# Single edits to a minibinder against an Anaerolineae HEPN domain protein

The target was a HEPN domain-containing protein from Anaerolineae, and its sequence here may represent just one domain.

Target sequence: MADSREIRQQELARLLLQKARQDLALVRNVGDSGAVADEIIGFHVQQAVEKVLKSVLTRLGVPYEFTHDLALLYQQIESAGVSVPISLEAVEGLTAFAVQFRYILYEEEPGFDRRVGAKLAEELIEWAHSVIERPVQPQDEEDSDAPGAFL

Starting 90-residue minibinder: QEFFDEDFDAFDAADDPAEFARALAEYTADYDEIDDQLEKAWQYLLYRGGGEGEEYPRAAEELRELEEAQDEWIRQLRRGLRRFIRRHRR

Predicted complex (target, then binder):
């Protein structure tokens, strides 16, 4: 009974992570081609990271903010007792690309390092996969990891 | 599948990088809007819809079908992107 909700959460988390992989795949298909503007690639890197953070929150059973602000999602994960393997500053650097309509309309924005962004997204995807696939074990009582327990 | 009726042949027909970039930007805006709607529906179903028995499985199946259609849409986009880049290297 309670396990059916956890199964549903894990399934949705896997779906979100699969969508993040599609964003990363697009970034990699473009590579360093000049045919696609850096702003578009930055948007897809930001989308991949956003979906990663949301996938972890979903796996943890934490209703998250409907937002493109990566810092808010990051802080929710940390508040749930899970450490994100990159700094908040690195995540905040990507939020500027979340204003997708303005960046699409503004073609003179600062450059985006596509290789650094793709590597960051890949690292987060691998981390999220490991979190999503862990069983939750609320066994210990008085465990300092209580924020990660479900019930 | 009405959201995903659009034919990606426009990427193959693009004459230059500027036309391709415009088509990609339009796709990106549509994709983002669809993602937002699906996200809200899933969160509602998961946390507030609360149905057991038939309600959740049926609603989840409908959302899963939309997700599969979107997934096929992005795969078609990626194939078109690879073909375009091959034709217009650099």
């Amino acid at each position: 009974m309670a396990d059916s909700r956890e199964i549903r959460q894990q399934e949705l988390a896997r779906l979100l992570l699969q969508k993040a992989r599609q964003d990363l795949a697009l970034v990699r298909n473009v590579g360093d081609s000049g045919a696609v503007a850096d702003e578009i690639i930055g948007f897809h890197v930001q989308q991949a990271v956003e979906k990663v953070l949301k996938s972890v929150l979903t796996r943890l059973g934490v209703p998250y903010e409907f937002t493109h602000d990566l810092a808010l999602l990051y802080q929710q994960i940390e508040s749930a007792g899970v450490s994100v393997p990159i700094s908040l500053e690195a995540v905040e650097g990507l939020t500027a690309f979340a204003v997708q309509f303005r960046y699409i309309l503004y073609e003179e924005e600062p450059g985006f390092d596509r290789r650094v962004g793709a590597k960051l997204a890949e690292e987060l995807i691998e981390w999220a996969h490991s979190v999503i696939e862990r069983p939750v074990q609320p066994q210990d009582e008085e465990d300092s990891d209580a924020p990660g327990a479900f019930l | 599948q009405e959201f995903f009726d659009e034919d990606f042949d426009a990427f193959d027909a693009a004459d230059d990088p500027a036309e391709f970039a415009r088509a990609l930007a339009e796709y990106t805006a549509d994709y983002d809007e669809i993602d937002d709607q699906l996200e809200k529906a899933w969160q509602y179903l998961l946390y507030r819809g609360g149905g057991e028995g038939e309600e959740y499985p049926r609603a989840a199946e409908e959302l899963r079908e939309l997700e599969e259609a979107q997934d096929e849409w992005i795969r078609q986009l990626r194939r078109g992107l690879r073909r375009f880049i091959r034709r217009h290297r650099r």

The target site was largely helical, combining nonpolar residues (Leu12, Leu15, Leu26, Ile40, Phe43) with charged ones (Lys19, Asp23, Lys51, Lys54). It also included loops around Val36 and Phe66. The binder met it through its second and third helices. All structures and binding effects below were computed, and none was measured.

## I85H

I85H, near the end of binder helix 3, was predicted to weaken binding. Ile85 had rested against target Val30 and Ser33, whereas histidine reached only Ser33. New contacts formed elsewhere, but the polar ring was probably a poor partner for the nonpolar valine.

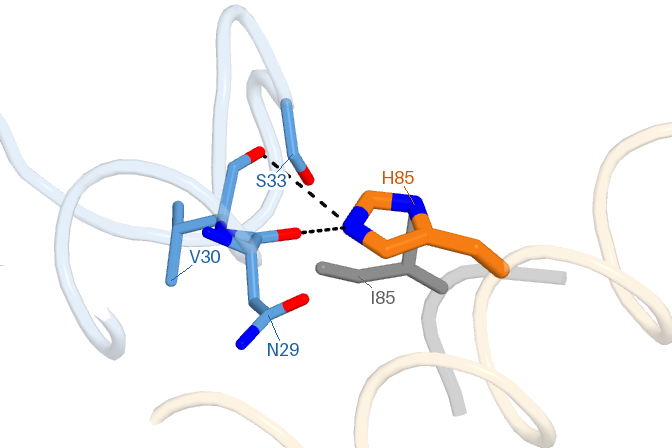
Close-up of I85H with target Asn29, Val30 and Ser33, showing the old side chain in gray, the new one in orange and target residues in blue. Only one of the repeated predictions is pictured each time, with dashes for its possible hydrogen bonds; only those that persist from model to model count as bonds in the text.

## L46M

The helix 2 mutant L46M was less likely to bind, by the model. Methionine retained the leucine's contacts with target Arg8 and Gln9 and added Leu12. These contacts did not explain the decline, although a more flexible side chain can cost more to immobilize.

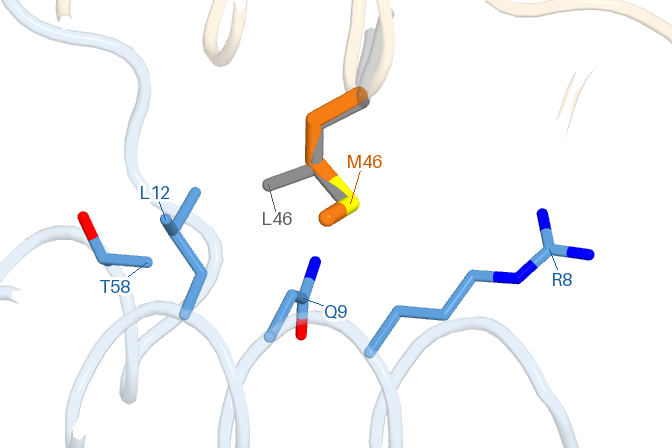
L46M beside target Arg8, Gln9, Leu12 and Thr58.

## K40L

K40L, also in helix 2, was predicted to be deleterious. Both side chains lay against target Phe66. Elsewhere, binder Tyr31 gained hydrogen bonds to target Asp23 and Lys51, while binder Asp71 lost its bond to target Gln22. Lysine's length or charge may have suited this position better than a branched hydrocarbon.

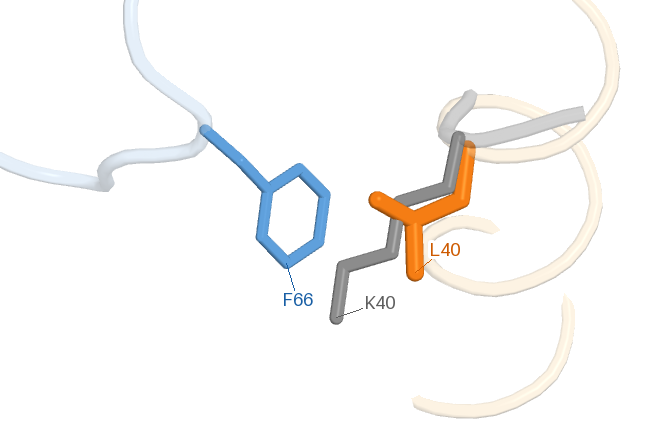
K40L beside target Phe66.

## I74F

I74F, in helix 3, was predicted to stabilize the complex and became the best design so far. Isoleucine had touched target Gln22, and the larger ring also reached Asp23. The binder repositioned, bringing its Phe11 to target Ile40 and its Phe20 to target Ala37 and Glu39, while its Leu24, Asp32 and Leu46 lost contacts. The benefit may have come from better filling of this space, the new orientation, or both.

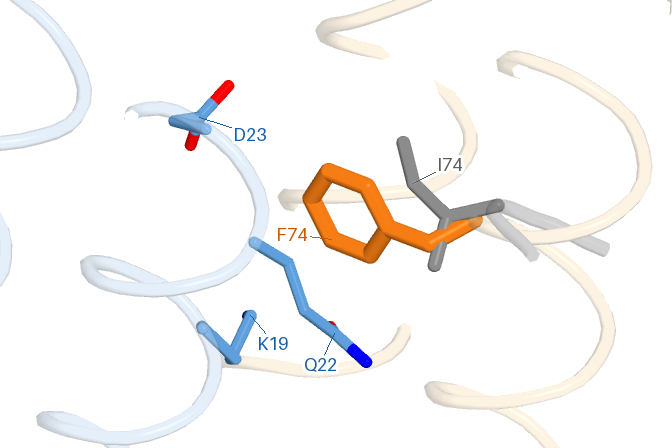
I74F with target Lys19, Gln22 and Asp23.

## Q43M

Added to the I74F design, Q43M in helix 2 was predicted to be neutral and was not retained. Methionine leaned on target Phe66 as glutamine had, suggesting that this contact did not require an amide.

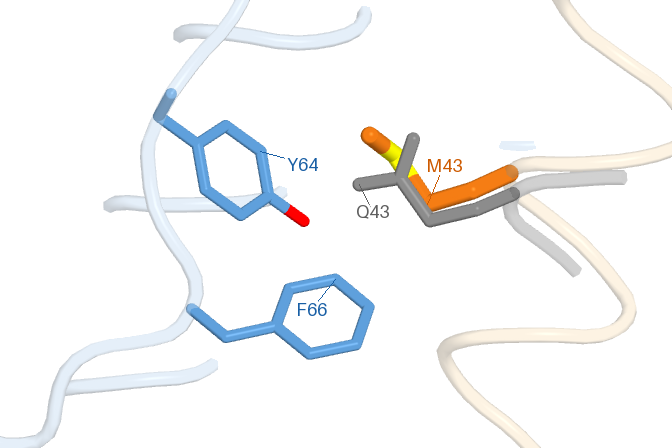
Q43M near target Tyr64 and Phe66.

## K40R

K40R left predicted binding essentially unchanged and was not adopted. Arginine preserved the contact with target Phe66. Together with the earlier leucine result, this suggested a preference for a long, positively charged side chain beside the ring.

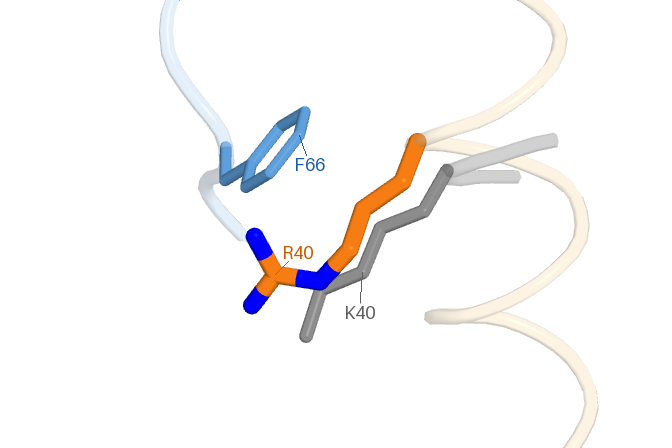
K40R beside target Phe66.

## F20L

The F20L mutant was expected to be a weaker binder than the best design so far. From helix 2, Phe20 had covered target Ala37 and Glu39, but leucine only grazed Glu39. The smaller side chain apparently could not span the same surface.

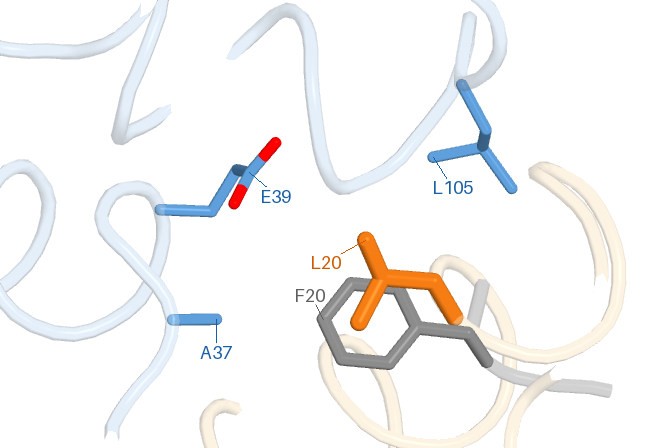
F20L with target Ala37, Glu39 and Leu105.

## G50E

The loop edit G50E made no appreciable difference to predicted binding and was set aside. Like glycine, glutamate merely brushed target Arg8. Opposite charges were close, but no salt bridge resulted.

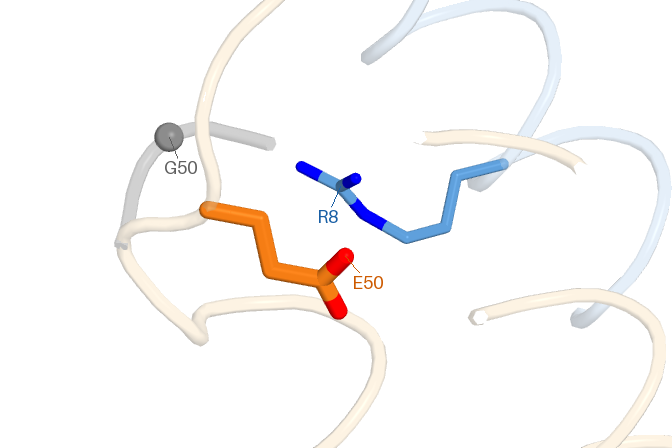
G50E near target Arg8, with the old binder overlaid on the new pose.

## Y31E

Y31E, in helix 2, was predicted to weaken binding sharply. Tyr31 had formed hydrogen bonds with target Asp23 and Lys51 and nestled against Phe43, His44 and Gln47. Glutamate made no lasting target contact, and the binder moved. Losing the ring and hydroxyl probably removed an anchor, and Asp23 may have repelled the new negative charge.

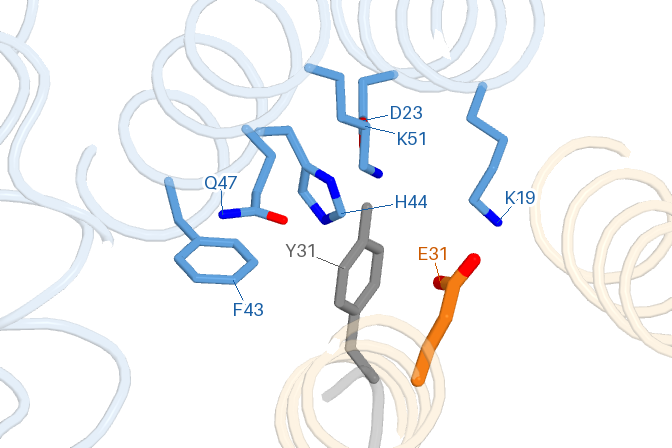
Y31E among target Lys19, Asp23, Phe43, His44, Gln47 and Lys51.

## E39A

By the model, the helix 2 mutant E39A was far less likely to bind. Binder Glu39 had formed a salt bridge with target Lys54 and contacted Phe66, despite lying near the like-charged Glu50. Alanine only skimmed target Tyr64 and Phe66, and the binder settled differently. The salt bridge and packing seemed to outweigh any repulsion from Glu50.

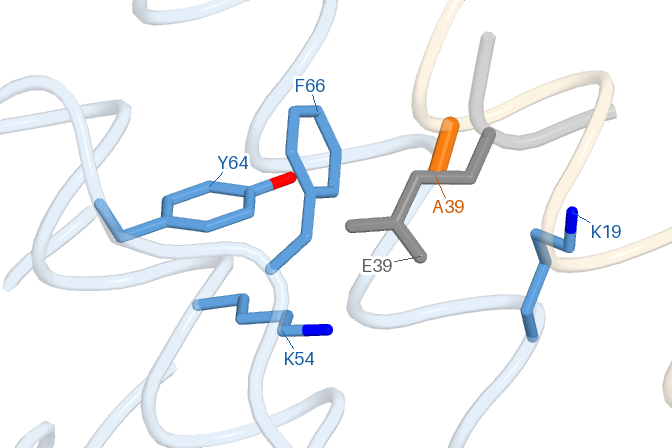
E39A with target Lys19, Lys54, Tyr64 and Phe66.

## P17F

P17F, early in helix 2, was predicted to destabilize the complex severely. Proline had made no persistent target contact, whereas phenylalanine met target Ala35 in an altered binding orientation. That added contact did not account for the outcome. Proline may have helped shape the start of the helix, or the ring may have been too bulky.

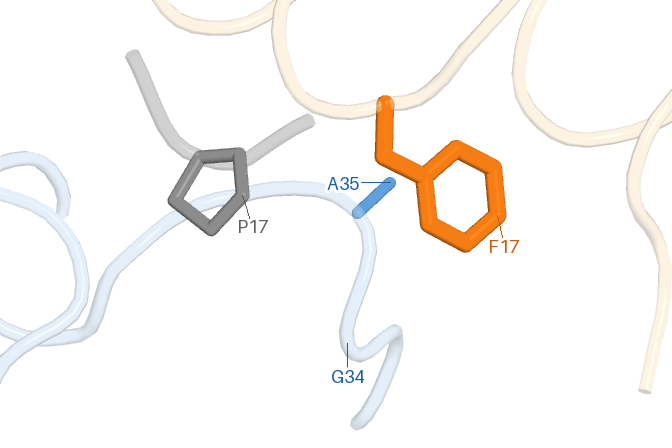
P17F near target Gly34 and Ala35, with the old binder overlaid on the new pose.

## Q70N

Shortening a helix 3 side chain through Q70N was predicted to be deleterious. Gln70 had lain against target Lys19, but asparagine had no stable partner, and the binder shifted. One methylene less apparently left the amide out of reach.

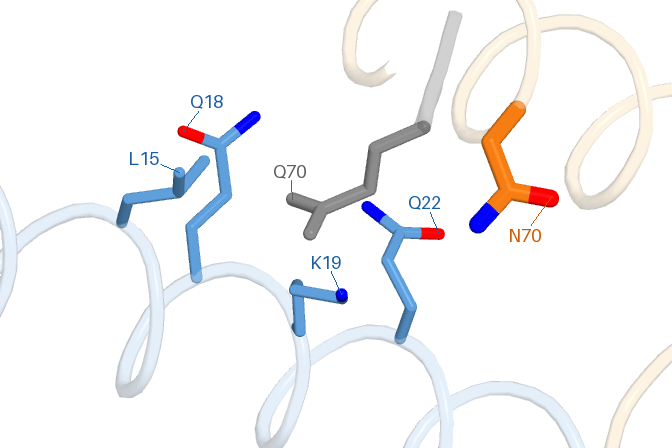
Q70N with target Leu15, Gln18, Lys19 and Gln22.

## A21N

A21N, in helix 2, was predicted to strengthen binding and was carried forward with I74F as the best design so far. Alanine had only grazed target Arg102. Asparagine formed hydrogen bonds to the target backbone at Ala35 and Ala37 and contacted Val36, plausibly securing that loop.

As the binder reoriented, its Leu24 met target Val36 and Ile40, while its Phe11 and Phe20 lost their contacts. The same losses had accompanied Y31E, E39A, P17F and Q70N, so they alone could not explain those outcomes.

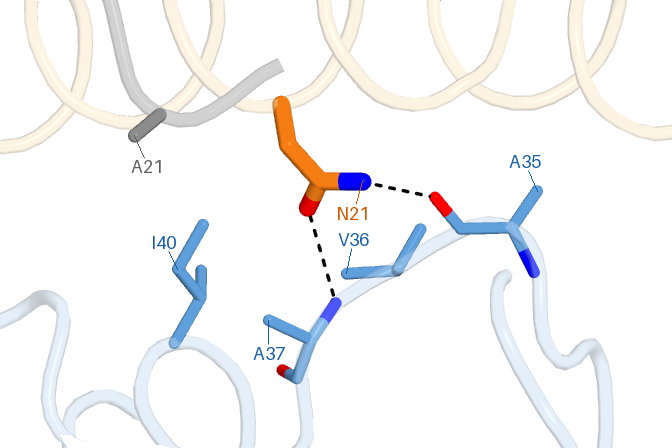
A21N with target Ala35, Val36, Ala37 and Ile40, with the old binder overlaid on the new pose.

## Q43Y

Against I74F+A21N, Q43Y was predicted to be neutral and was not kept. Glutamine had touched target Tyr64 and Phe66, and tyrosine exchanged Tyr64 for Pro63. As with methionine, the Phe66 contact survived, suggesting a tolerant position.

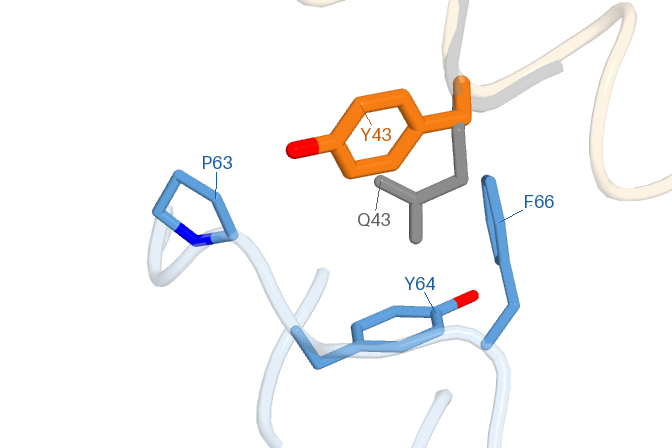
Q43Y with target Pro63, Tyr64 and Phe66.

## Y47F

The helix 2 mutant Y47F was about as likely to bind, by the model, and was not taken forward. Phenylalanine kept the contact with target Pro63 and added Gly61 and Val62. The hydroxyl appeared dispensable, and the broader contact brought no evident gain.

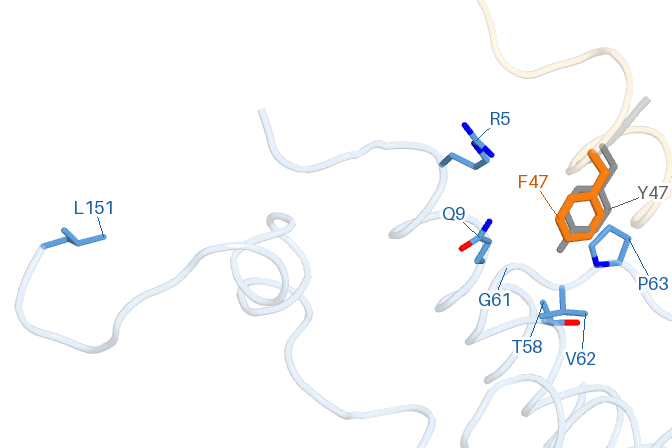
Y47F with target Gly61, Val62, Pro63 and neighboring residues.

## Final design and target preferences

The best design overall was I74F+A21N. It had a confidently predicted interface and was expected to be a much stronger binder than the starting design.

Final sequence: QEFFDEDFDAFDAADDPAEFNRALAEYTADYDEIDDQLEKAWQYLLYRGGGEGEEYPRAAEELRELEEAQDEWFRQLRRGLRRFIRRHRR

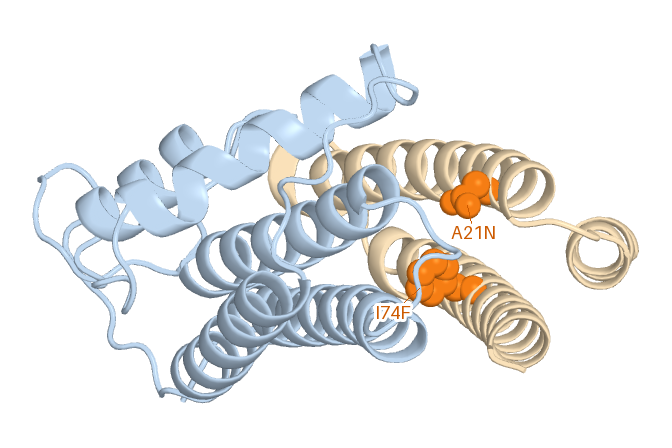
The final complex, with the target in pale blue, the binder in pale orange and side chains differing from the start as orange spheres.

The predictions favored an aromatic ring at binder position 74, finally seated against target Gln22, Leu26 and His44, and asparagine at 21 to bond with the target's loop backbone. They also favored keeping binder Glu39 opposite target Lys54, Gln70 within reach of target Lys19, and lysine or arginine at 40 beside target Phe66. Binder Pro17, Leu46 and Ile85 each outperformed the replacement tested. So did Tyr31 and Phe20, although both were assessed before A21N changed the orientation.

Untested binder residues also supported the modelled interface. Asp35 and Glu67 paired with target lysines, while Leu24, Trp42 and Leu81 covered nonpolar patches. Binder positions 43, 47 and 50 tolerated the edits tried without improving.

The predictions argued most strongly against glutamate at binder position 31, alanine at 39 and phenylalanine at 17. They also disfavored smaller side chains at 20 and 70, leucine at 40, methionine at 46 and histidine at 85.